The target is Protein GrpE from Ligilactobacillus equi: MTDKYYRAEAEMANMTKRMKKEQEQILKYQGQDLIKEILPSLDNLNRALEIEVDDEASVQLKKGVEMVASGVENALKNHHVEKIASLGEKFDPTKHQAVQSVPVEDGQEADTIVQVFQDGYMLKDRVLRPAMVVVAQ

The starting antibody Fv, with its heavy chain (HC) and light chain (LC) each numbered sequentially: VH: QVQLVQSGAEVAKPGTSVKLSCKASGYSFTKREFQWVKQRPGQGLEWIGTIDLGKDTTGYAQKFQGKATLTADKSSKTVYMHLSSLASEDSAVYYCARTNAKKMRSAAYWGQGTSVTVSS VL: DIVMTQSHLSMSTSLGDPVSITCKASQDVLFAVAWYQQKPGQSPRRLIYSAFIRDIGVPDRFTGSGAGTDFTFTISSVQAEDLAVYYCQQVNSGTLTFGGGTKLEIK

This is the structural model for those sequences.
Amino acid sequence: MTDKYYRAEAEMANMTKRMKKEQEQILKYQGQDLIKEILPSLDNLNRALEIEVDDEASVQLKKGVEMVASGVENALKNHHVEKIASLGEKFDPTKHQAVQSVPVEDGQEADTIVQVFQDGYMLKDRVLRPAMVVVAQ
Amino acid sequence: QVQLVQSGAEVAKPGTSVKLSCKASGYSFTKREFQWVKQRPGQGLEWIGTIDLGKDTTGYAQKFQGKATLTADKSSKTVYMHLSSLASEDSAVYYCARTNAKKMRSAAYWGQGTSVTVSS
Amino acid sequence: DIVMTQSHLSMSTSLGDPVSITCKASQDVLFAVAWYQQKPGQSPRRLIYSAFIRDIGVPDRFTGSGAGTDFTFTISSVQAEDLAVYYCQQVNSGTLTFGGGTKLEIK
């Protein structure tokens, strides 16, 4: 009787502790689903910025698109969503995905990221998506 | 947007050669890779070779080794393909195409194609 | 040279139906595959690169998937303007080889 009582109290305390920890994780990563749905639109803004233009009207429009993309990235950063460091970094399979390889050139170290085809993002310490990169070797 | 304007249609006799041109607009000419692609009537796309203007290197499909030679003139933003020893199987539309980013090897921009007809 | 094989020369589908086109590489090419659309009388247009990344302006009904040696290009709901020949191309290190093409026809 006494042993059953103390086991039941311990089980309730453990359940309460688990529930509180789960709630803290939900609050910590709140908004990650919305952020993941926004990222493709940010990708499209960045791809538009890669278009080469030389007429004055198109240059001004491209500057406007750049301001929007920067504004979205700043808003993400204010909510602890940051771009994964990629270009020039050592390849890290927890943060990057190699989608293409190229031979190491003179002066390059192997496993260095030499191009980024799609940016990766972190929410605090969680990888929301990896960067899609080209790796030397 | 980048445009690739290819030279006009060619009619040539067997055993002769032809030099096709592809003039690019935009400001990244020397930082990009170009490829040339053959398409015979009713047939698929066939990769001929690439010229990487960042590295000043070329590469060719084995089938086109010694048949095609790729060169470029950076001052005129023009890429050339020389086809030698023309034969009936060289009758095709030839496309030039360019990448859109460093280390990108697939082509985002395509020329309108140049028709080459080899007839006696 | 790496051989890219598209097993179907043509495929028929109805408007609004999904269609998937496959491409097999003779060796591992990671994700370095692009998909091109060529409409009659036109130059090719890249739709997908790196196996799954859509070019700007490409409708989201076009998707790509796969890695290594097996790749799939999918149109989720075929439209009349999607009548074309579709080509895969491997673009990993080395030569750049095309598949033989798959012609999409609408019943």

Every structure and binding outcome here is a computed prediction, not a laboratory measurement.

With proline in place of both LC Ala32 and LC Tyr49, is the starting design predicted to gain or lose affinity? It loses a great deal. Ala32 makes a backbone hydrogen bond with target Val99, while the framework residue Tyr49 hydrogen-bonds to target Arg47 and rests against Phe117. The variant cannot be placed reliably on the target. Proline has no backbone NH and no aromatic ring, so either change could be responsible.

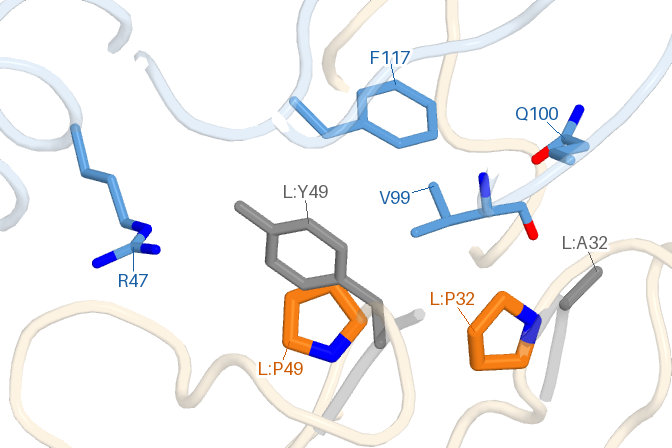
LC Pro32 and Pro49 are overlaid on the earlier pose near target Arg47, Val99, Gln100 and Phe117, with old side chains gray, new ones orange and the target blue. Throughout, dashed lines are the polar contacts of just the one model drawn; some don't hold up in repeat predictions, and the text doesn't count them.

Say we put tyrosine in place of HC Arg98 and methionine in place of LC Ile56. Is a gain, a loss or no real change in binding expected? A loss. Arg98, in CDR-H3, forms a salt bridge with target Glu52 that neutral tyrosine cannot, and HC Gln1, Val2 and Tyr27 also lose contacts with that glutamate. In CDR-L2, Ile56 lies against target Arg47, whereas methionine only grazes Ile51. Both sites probably suffer.

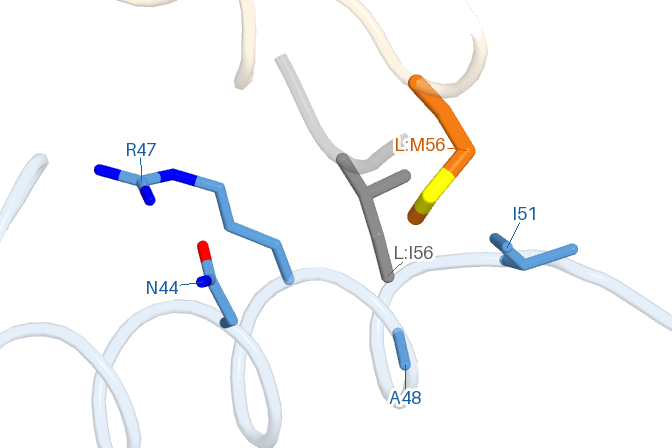
LC Met56 replaces isoleucine near target Asn44, Arg47, Ala48 and Ile51.

Consider methionine in place of LC Phe31 and glutamine in place of LC Asn92. Does predicted binding drop? No, it climbs. Methionine keeps phenylalanine's CDR-L1 contacts with target Gln97 and Val99, including the backbone bond. In CDR-L3, Asn92 hardly reaches target Ser101, but the longer glutamine hydrogen-bonds to its backbone and side chain. That reach is the likelier cause, though the changes are not tested apart. This variant becomes the working design.

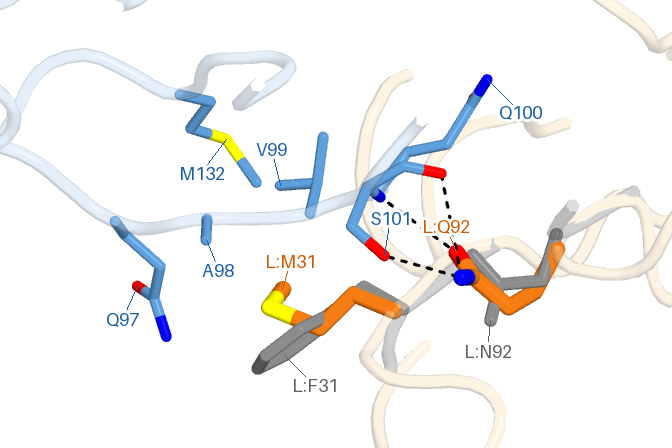
LC Met31 and Gln92 appear with target Gln97 to Ser101 and Met132.

If leucine went in place of both HC Met104 and LC Phe52, would the modelled complex be more or less stable? About equally stable. Leu104 covers target Phe117 as methionine does, and Leu52 takes over the contact with target Met132. Similar hydrophobic groups seem interchangeable here. The working design stays as it is.

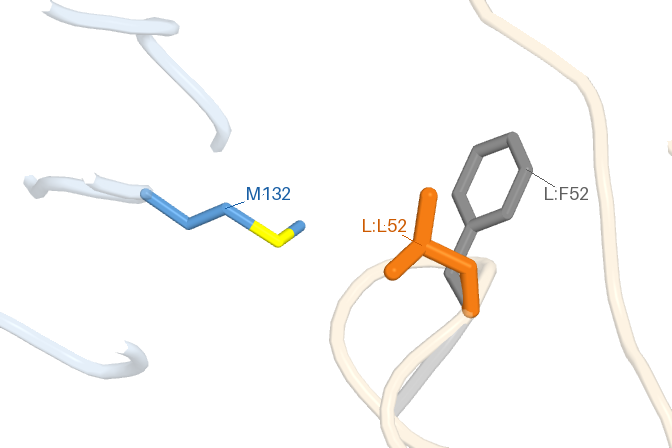
LC Leu52 replaces phenylalanine beside target Met132.

Does tryptophan in place of HC Tyr27, with aspartate in place of HC Asn100, raise or lower predicted affinity? It lowers it. Tyr27, in CDR-H1, leans on target Glu52 and bonds to it through the backbone; the bulkier tryptophan meets Val53 and Asp54 instead. Asn100 skims target Glu50, while aspartate makes no lasting contact, perhaps through charge repulsion. HC Lys103 also loses its bonds to target Gln100 and Glu105.

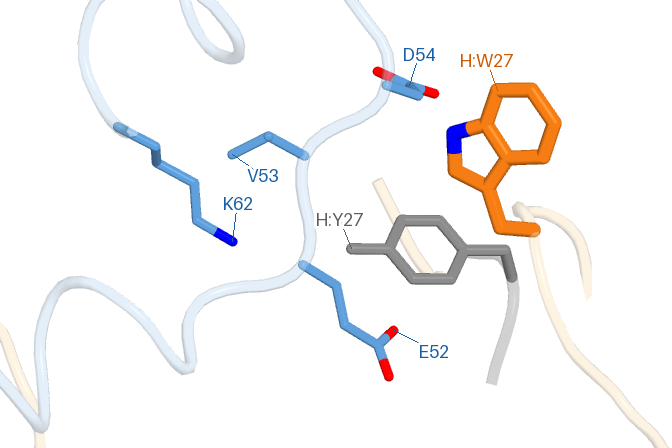
HC Trp27 replaces tyrosine near target Glu52, Val53, Asp54 and Lys62.

Suppose the LC takes valine in place of Leu30, tryptophan in place of Tyr49, glycine in place of Ser50 and serine in place of Ile53. Gain, loss or no real change in predicted binding? A large loss. The original residues touch the target at Val99 to Ser101, Arg47, Val99 and Phe117, respectively. Three side chains shrink and Tyr49 gives up its hydroxyl, but with no dependable model of the complex, the blame cannot be divided.

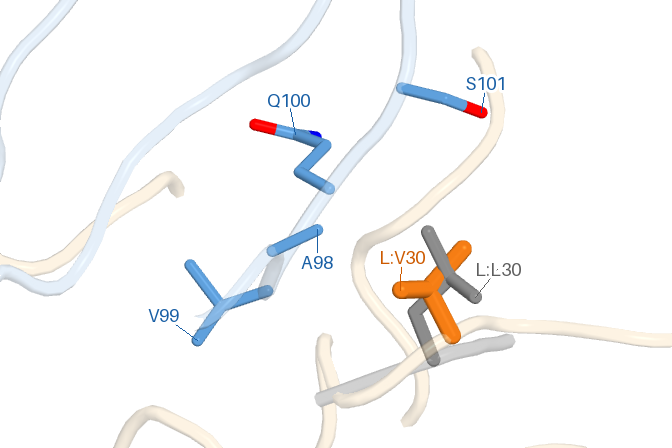
LC Val30 replaces leucine beside target Ala98 to Ser101.

Take asparagine in place of HC Tyr27, glycine in place of HC Ser28, proline in place of LC Leu30 and tryptophan in place of LC Tyr49. Is binding expected to drop? Yes, steeply. Tyr27 and Ser28 hydrogen-bond to target Glu52, Leu30 covers Val99 to Ser101, and Tyr49 bonds to Arg47. The variant's position is too uncertain to interpret. Trp49 has now featured in two heavy losses, though never alone.

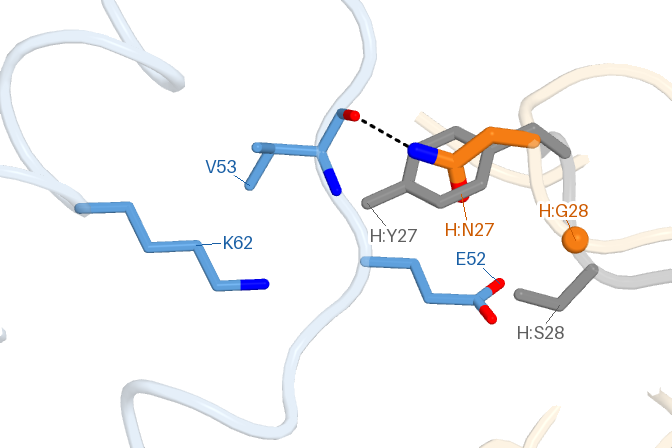
HC Asn27 and Gly28 appear near target Glu52, Val53 and Lys62.

With histidine in place of HC Tyr27 and arginine in place of HC Ala101, is the predicted complex more or less stable? More stable. Histidine keeps the backbone bond to target Glu52 and adds a hydrogen bond to Asp54. Ala101 only brushes target Gln115, whereas arginine lies along Glu50 and Phe117, forms a salt bridge with Glu50 and bonds to the backbone of Val116 and Phe117. It appears to fill space that alanine leaves empty. Both changes enter the working design.

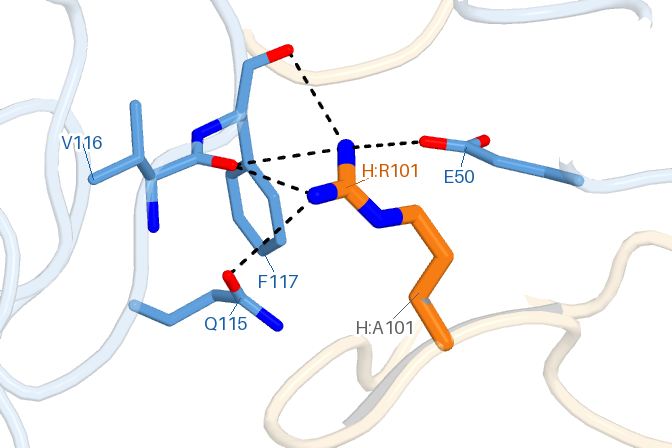
HC Arg101 replaces alanine among target Glu50, Gln115, Val116 and Phe117.

Is affinity predicted to rise or fall with arginine in place of HC Gly26 and aspartate in place of LC Leu30? It falls sharply. Position 26 merely trades a faint contact with target Glu52 for one with Asp54. Aspartate, short and charged, gives up most of leucine's contact with target Val99 to Ser101, and LC Gln92 loses its bonds to Ser101. Uncovering this stretch is the likelier problem.

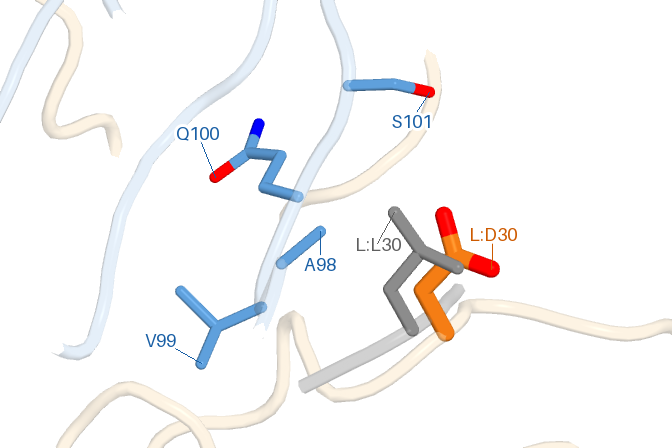
LC Asp30 replaces leucine beside target Ala98 to Ser101.

Say we introduce phenylalanine in place of LC Leu30 and tyrosine in place of LC Arg54. Does the model give a gain, a loss or no real change in binding? A loss. Phenylalanine keeps contact with target Ser101 but not Val99 or Gln100, suggesting that shape matters as well as hydrophobicity. Tyr54 lacks the backbone bond that Arg54 makes to target Arg47, which may also count.

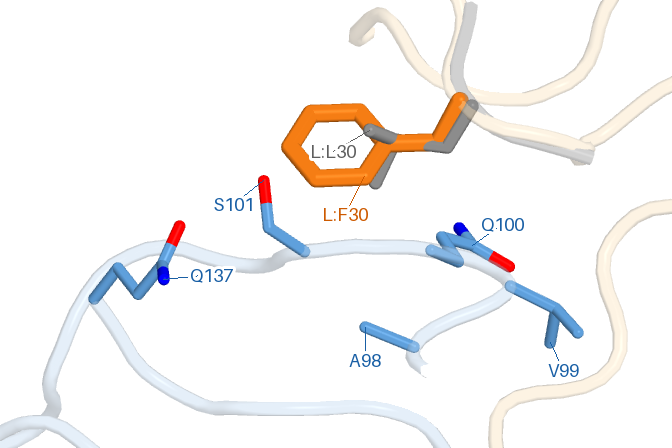
LC Phe30 replaces leucine near target Ala98 to Ser101 and Gln137.

Consider lysine in place of HC Gly26, arginine in place of HC Ser28, tyrosine in place of HC Arg101 and histidine in place of LC Gln92. Does computed binding drop? Yes, a long way. Position 26 remains marginal, but Ser28's bond to target Glu52, Arg101's hold on Glu50 and Phe117, and Gln92's bonds to Ser101 all vanish. The replacements scarcely meet the target, and the losses probably add up.

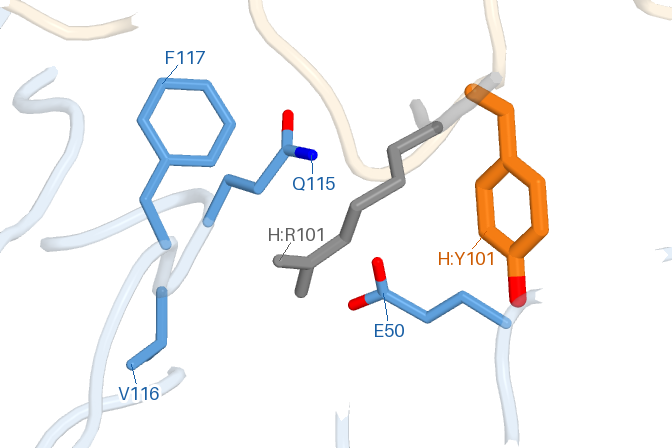
HC Tyr101 replaces arginine near target Glu50, Gln115, Val116 and Phe117.

Would lysine in place of HC Ser28, serine in place of LC Leu30, tryptophan in place of LC Ala32 and leucine in place of LC Ile56 make the modelled complex more or less stable? Far less stable. The original residues engage target Glu52, Val99 to Ser101, Val99 and Gln100, and Arg47, respectively. No trustworthy arrangement emerges for the variant. Tryptophan may not fit where alanine sits so close to the target backbone, but that is only one possibility.

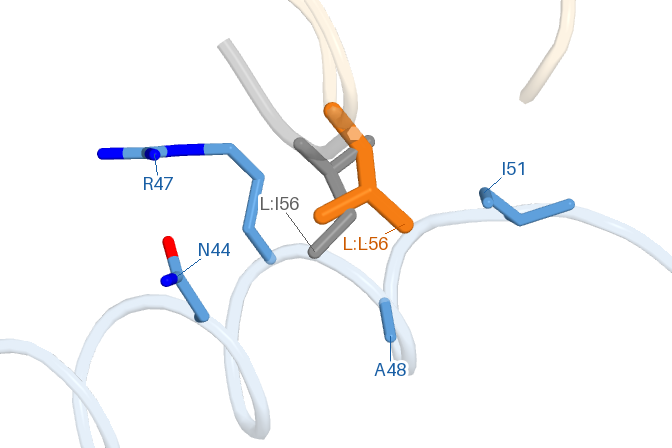
LC Leu56 replaces isoleucine near target Asn44, Arg47, Ala48 and Ile51.

With histidine in place of HC Lys55 and glutamine in place of HC Lys103, is affinity expected to be gained or lost? Much is lost. The lysines, in CDR-H2 and CDR-H3, form salt bridges with target Glu105, and neither replacement does. Lys103 also lies against target Val114 and Gln115 and makes a backbone bond to Gln100, while glutamine only skims Gln115 and Phe117. HC Arg101 leaves target Glu50 too, suggesting that the whole loop is displaced.

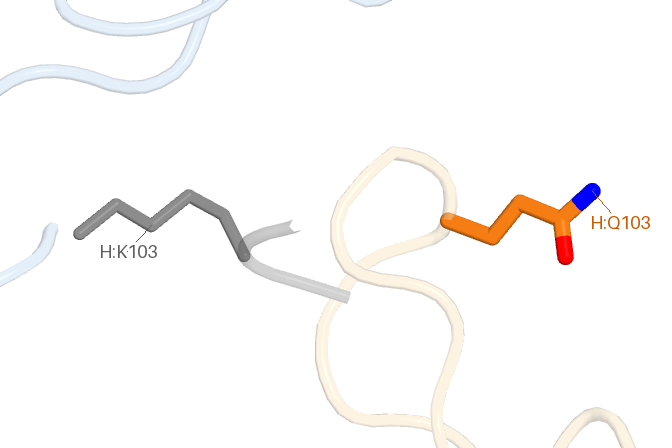
HC Gln103 is compared with lysine, the old binder overlaid on the new pose.

Suppose isoleucine goes in place of HC Arg101 and proline in place of HC Lys103. Gain, loss or no real change in predicted binding? A loss. Isoleucine leaves target Glu50 and Phe117 and only grazes Gln115. Proline touches Phe117 but abandons lysine's contacts with Gln100, Glu105, Val114 and Gln115. HC Lys102 picks up a salt bridge with Glu50, apparently too little compensation.

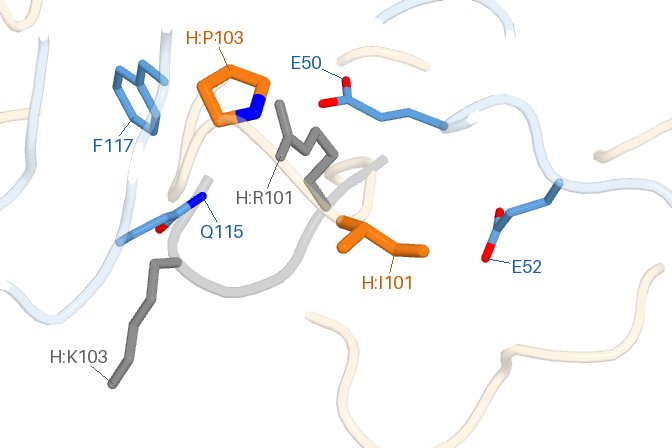
HC Ile101 and Pro103 appear near target Glu50, Glu52, Gln115 and Phe117, with the old binder overlaid on the new pose.

Take tyrosine in place of HC His27, glutamate in place of HC Arg101, proline in place of HC Lys103 and tyrosine in place of LC Gln92. Is binding predicted to drop? Yes, severely. Tyr27 touches target Glu52 and Asp54 without histidine's hydrogen bonds, and Tyr92 cannot reproduce the bonds to target Ser101. Glu101 finds no stable partner, plausibly repelled by target Glu50, and proline again forfeits lysine's contacts.

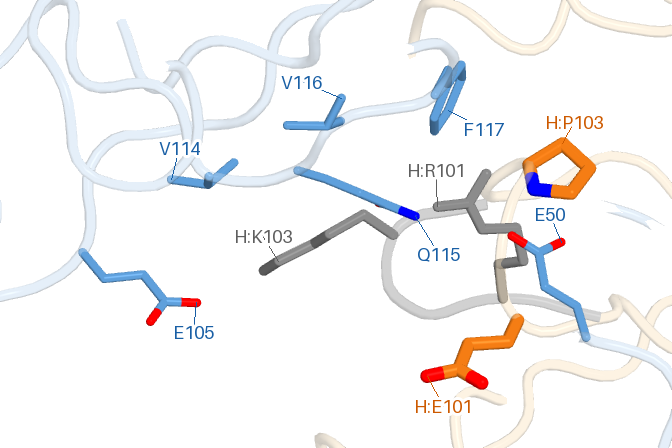
HC Glu101 and Pro103 appear near target Glu50, Glu105 and Val114 to Phe117.

If we put leucine in place of HC Arg101, tyrosine in place of HC Lys103, isoleucine in place of LC Leu30 and asparagine in place of LC Phe52, is the computed complex more or less stable? More stable. Leu101 still lies against target Glu50 and Phe117, so a positive charge seems dispensable there. Tyr103 gives up the salt bridge with target Glu105 but keeps the Gln100 backbone bond, spreads across Val102, Val114, Gln115 and Val134, and hydrogen-bonds to Gln108. Ile30 preserves leucine's contacts, and as Asn52 withdraws from target Met132, LC Ile53 meets it. Tyrosine's broad fit is a plausible cause, though it is not isolated. All four changes join the working design.

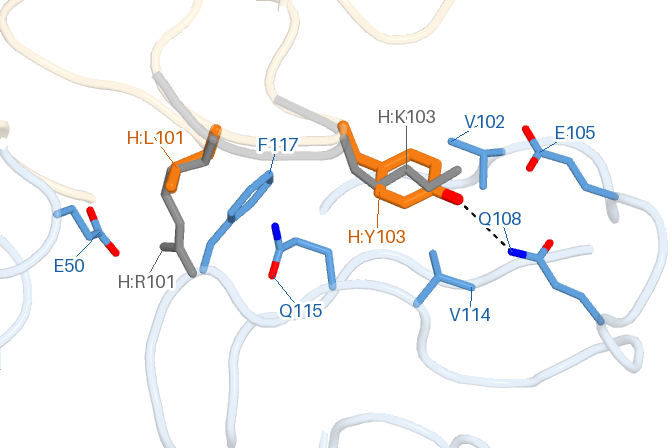
HC Leu101 and Tyr103 appear among target Glu50, Val102, Glu105, Gln108, Val114, Gln115 and Phe117.

Does aspartate in place of HC Tyr103, with leucine in place of LC Ile56, raise or lower predicted affinity? It lowers it greatly. Aspartate loses all of tyrosine's contacts and ends up near the like charge of target Glu50, while HC Leu101 slips off Glu50 and Phe117. Leu56 keeps target Ala48 but exchanges Arg47 and Ile51 for Asn44. The change at 103 looks the more damaging.

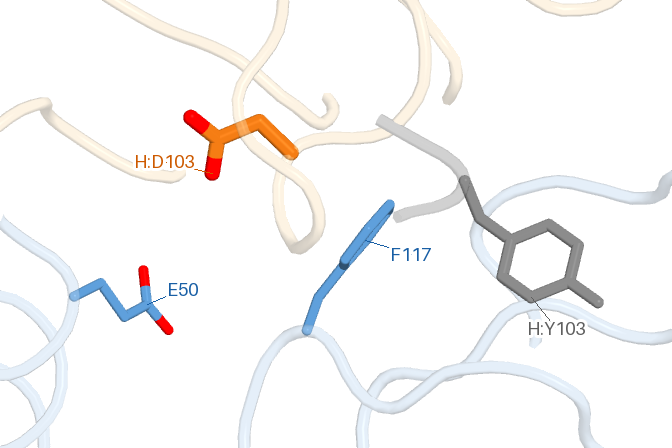
HC Asp103 replaces tyrosine near target Glu50 and Phe117, with the old binder overlaid on the new pose.

The best design overall carries HC His27, Leu101 and Tyr103 with LC Ile30, Met31, Asn52 and Gln92. It is predicted to bind far better than the start, with a confidently modelled interface.

Its sequence is: VH: QVQLVQSGAEVAKPGTSVKLSCKASGHSFTKREFQWVKQRPGQGLEWIGTIDLGKDTTGYAQKFQGKATLTADKSSKTVYMHLSSLASEDSAVYYCARTNLKYMRSAAYWGQGTSVTVSS VL: DIVMTQSHLSMSTSLGDPVSITCKASQDVIMAVAWYQQKPGQSPRRLIYSANIRDIGVPDRFTGSGAGTDFTFTISSVQAEDLAVYYCQQVQSGTLTFGGGTKLEIK

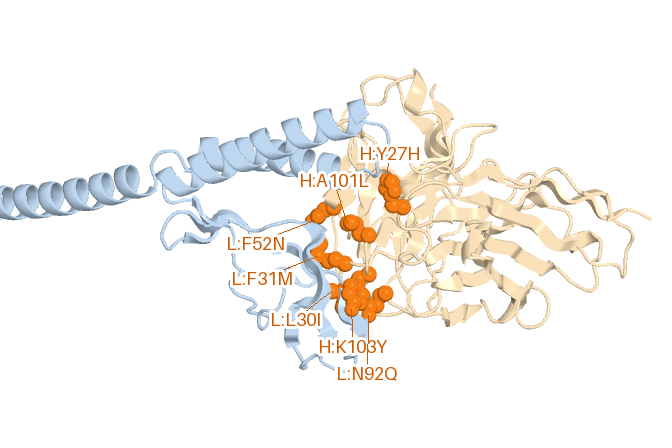
The whole final complex shows the target in pale blue, the binder in pale orange and the changed side chains as orange spheres.

For this target, the predictions favor a CDR-H3 that lies closely against the surface. At HC 103, tyrosine suits the patch around target Val102, Val114 and Val134, and lysine is workable. At HC 101, leucine or arginine reaches target Glu50 and Phe117, whereas isoleucine and tyrosine do not. HC 104 takes methionine or leucine against Phe117.

Along target Val99 to Ser101, they favor leucine or isoleucine at LC 30, methionine at LC 31, a small alanine at LC 32 and hydrogen-bonding glutamine at LC 92. LC Tyr49 and Ile56 are worth keeping beside target Arg47, while LC 52 looks tolerant. The acidic target residues are best met by positive charges and hydrogen-bonding groups: HC His27, Ser28 and Arg98 around Glu52, and HC Lys55 at Glu105.

The predictions argue against acidic side chains at HC 100, 101 and 103 or LC 30, proline at contact positions, and bulky rings at LC 30, 32 and 92. Because every variant combines changes, these preferences are inferences rather than proven effects of single residues.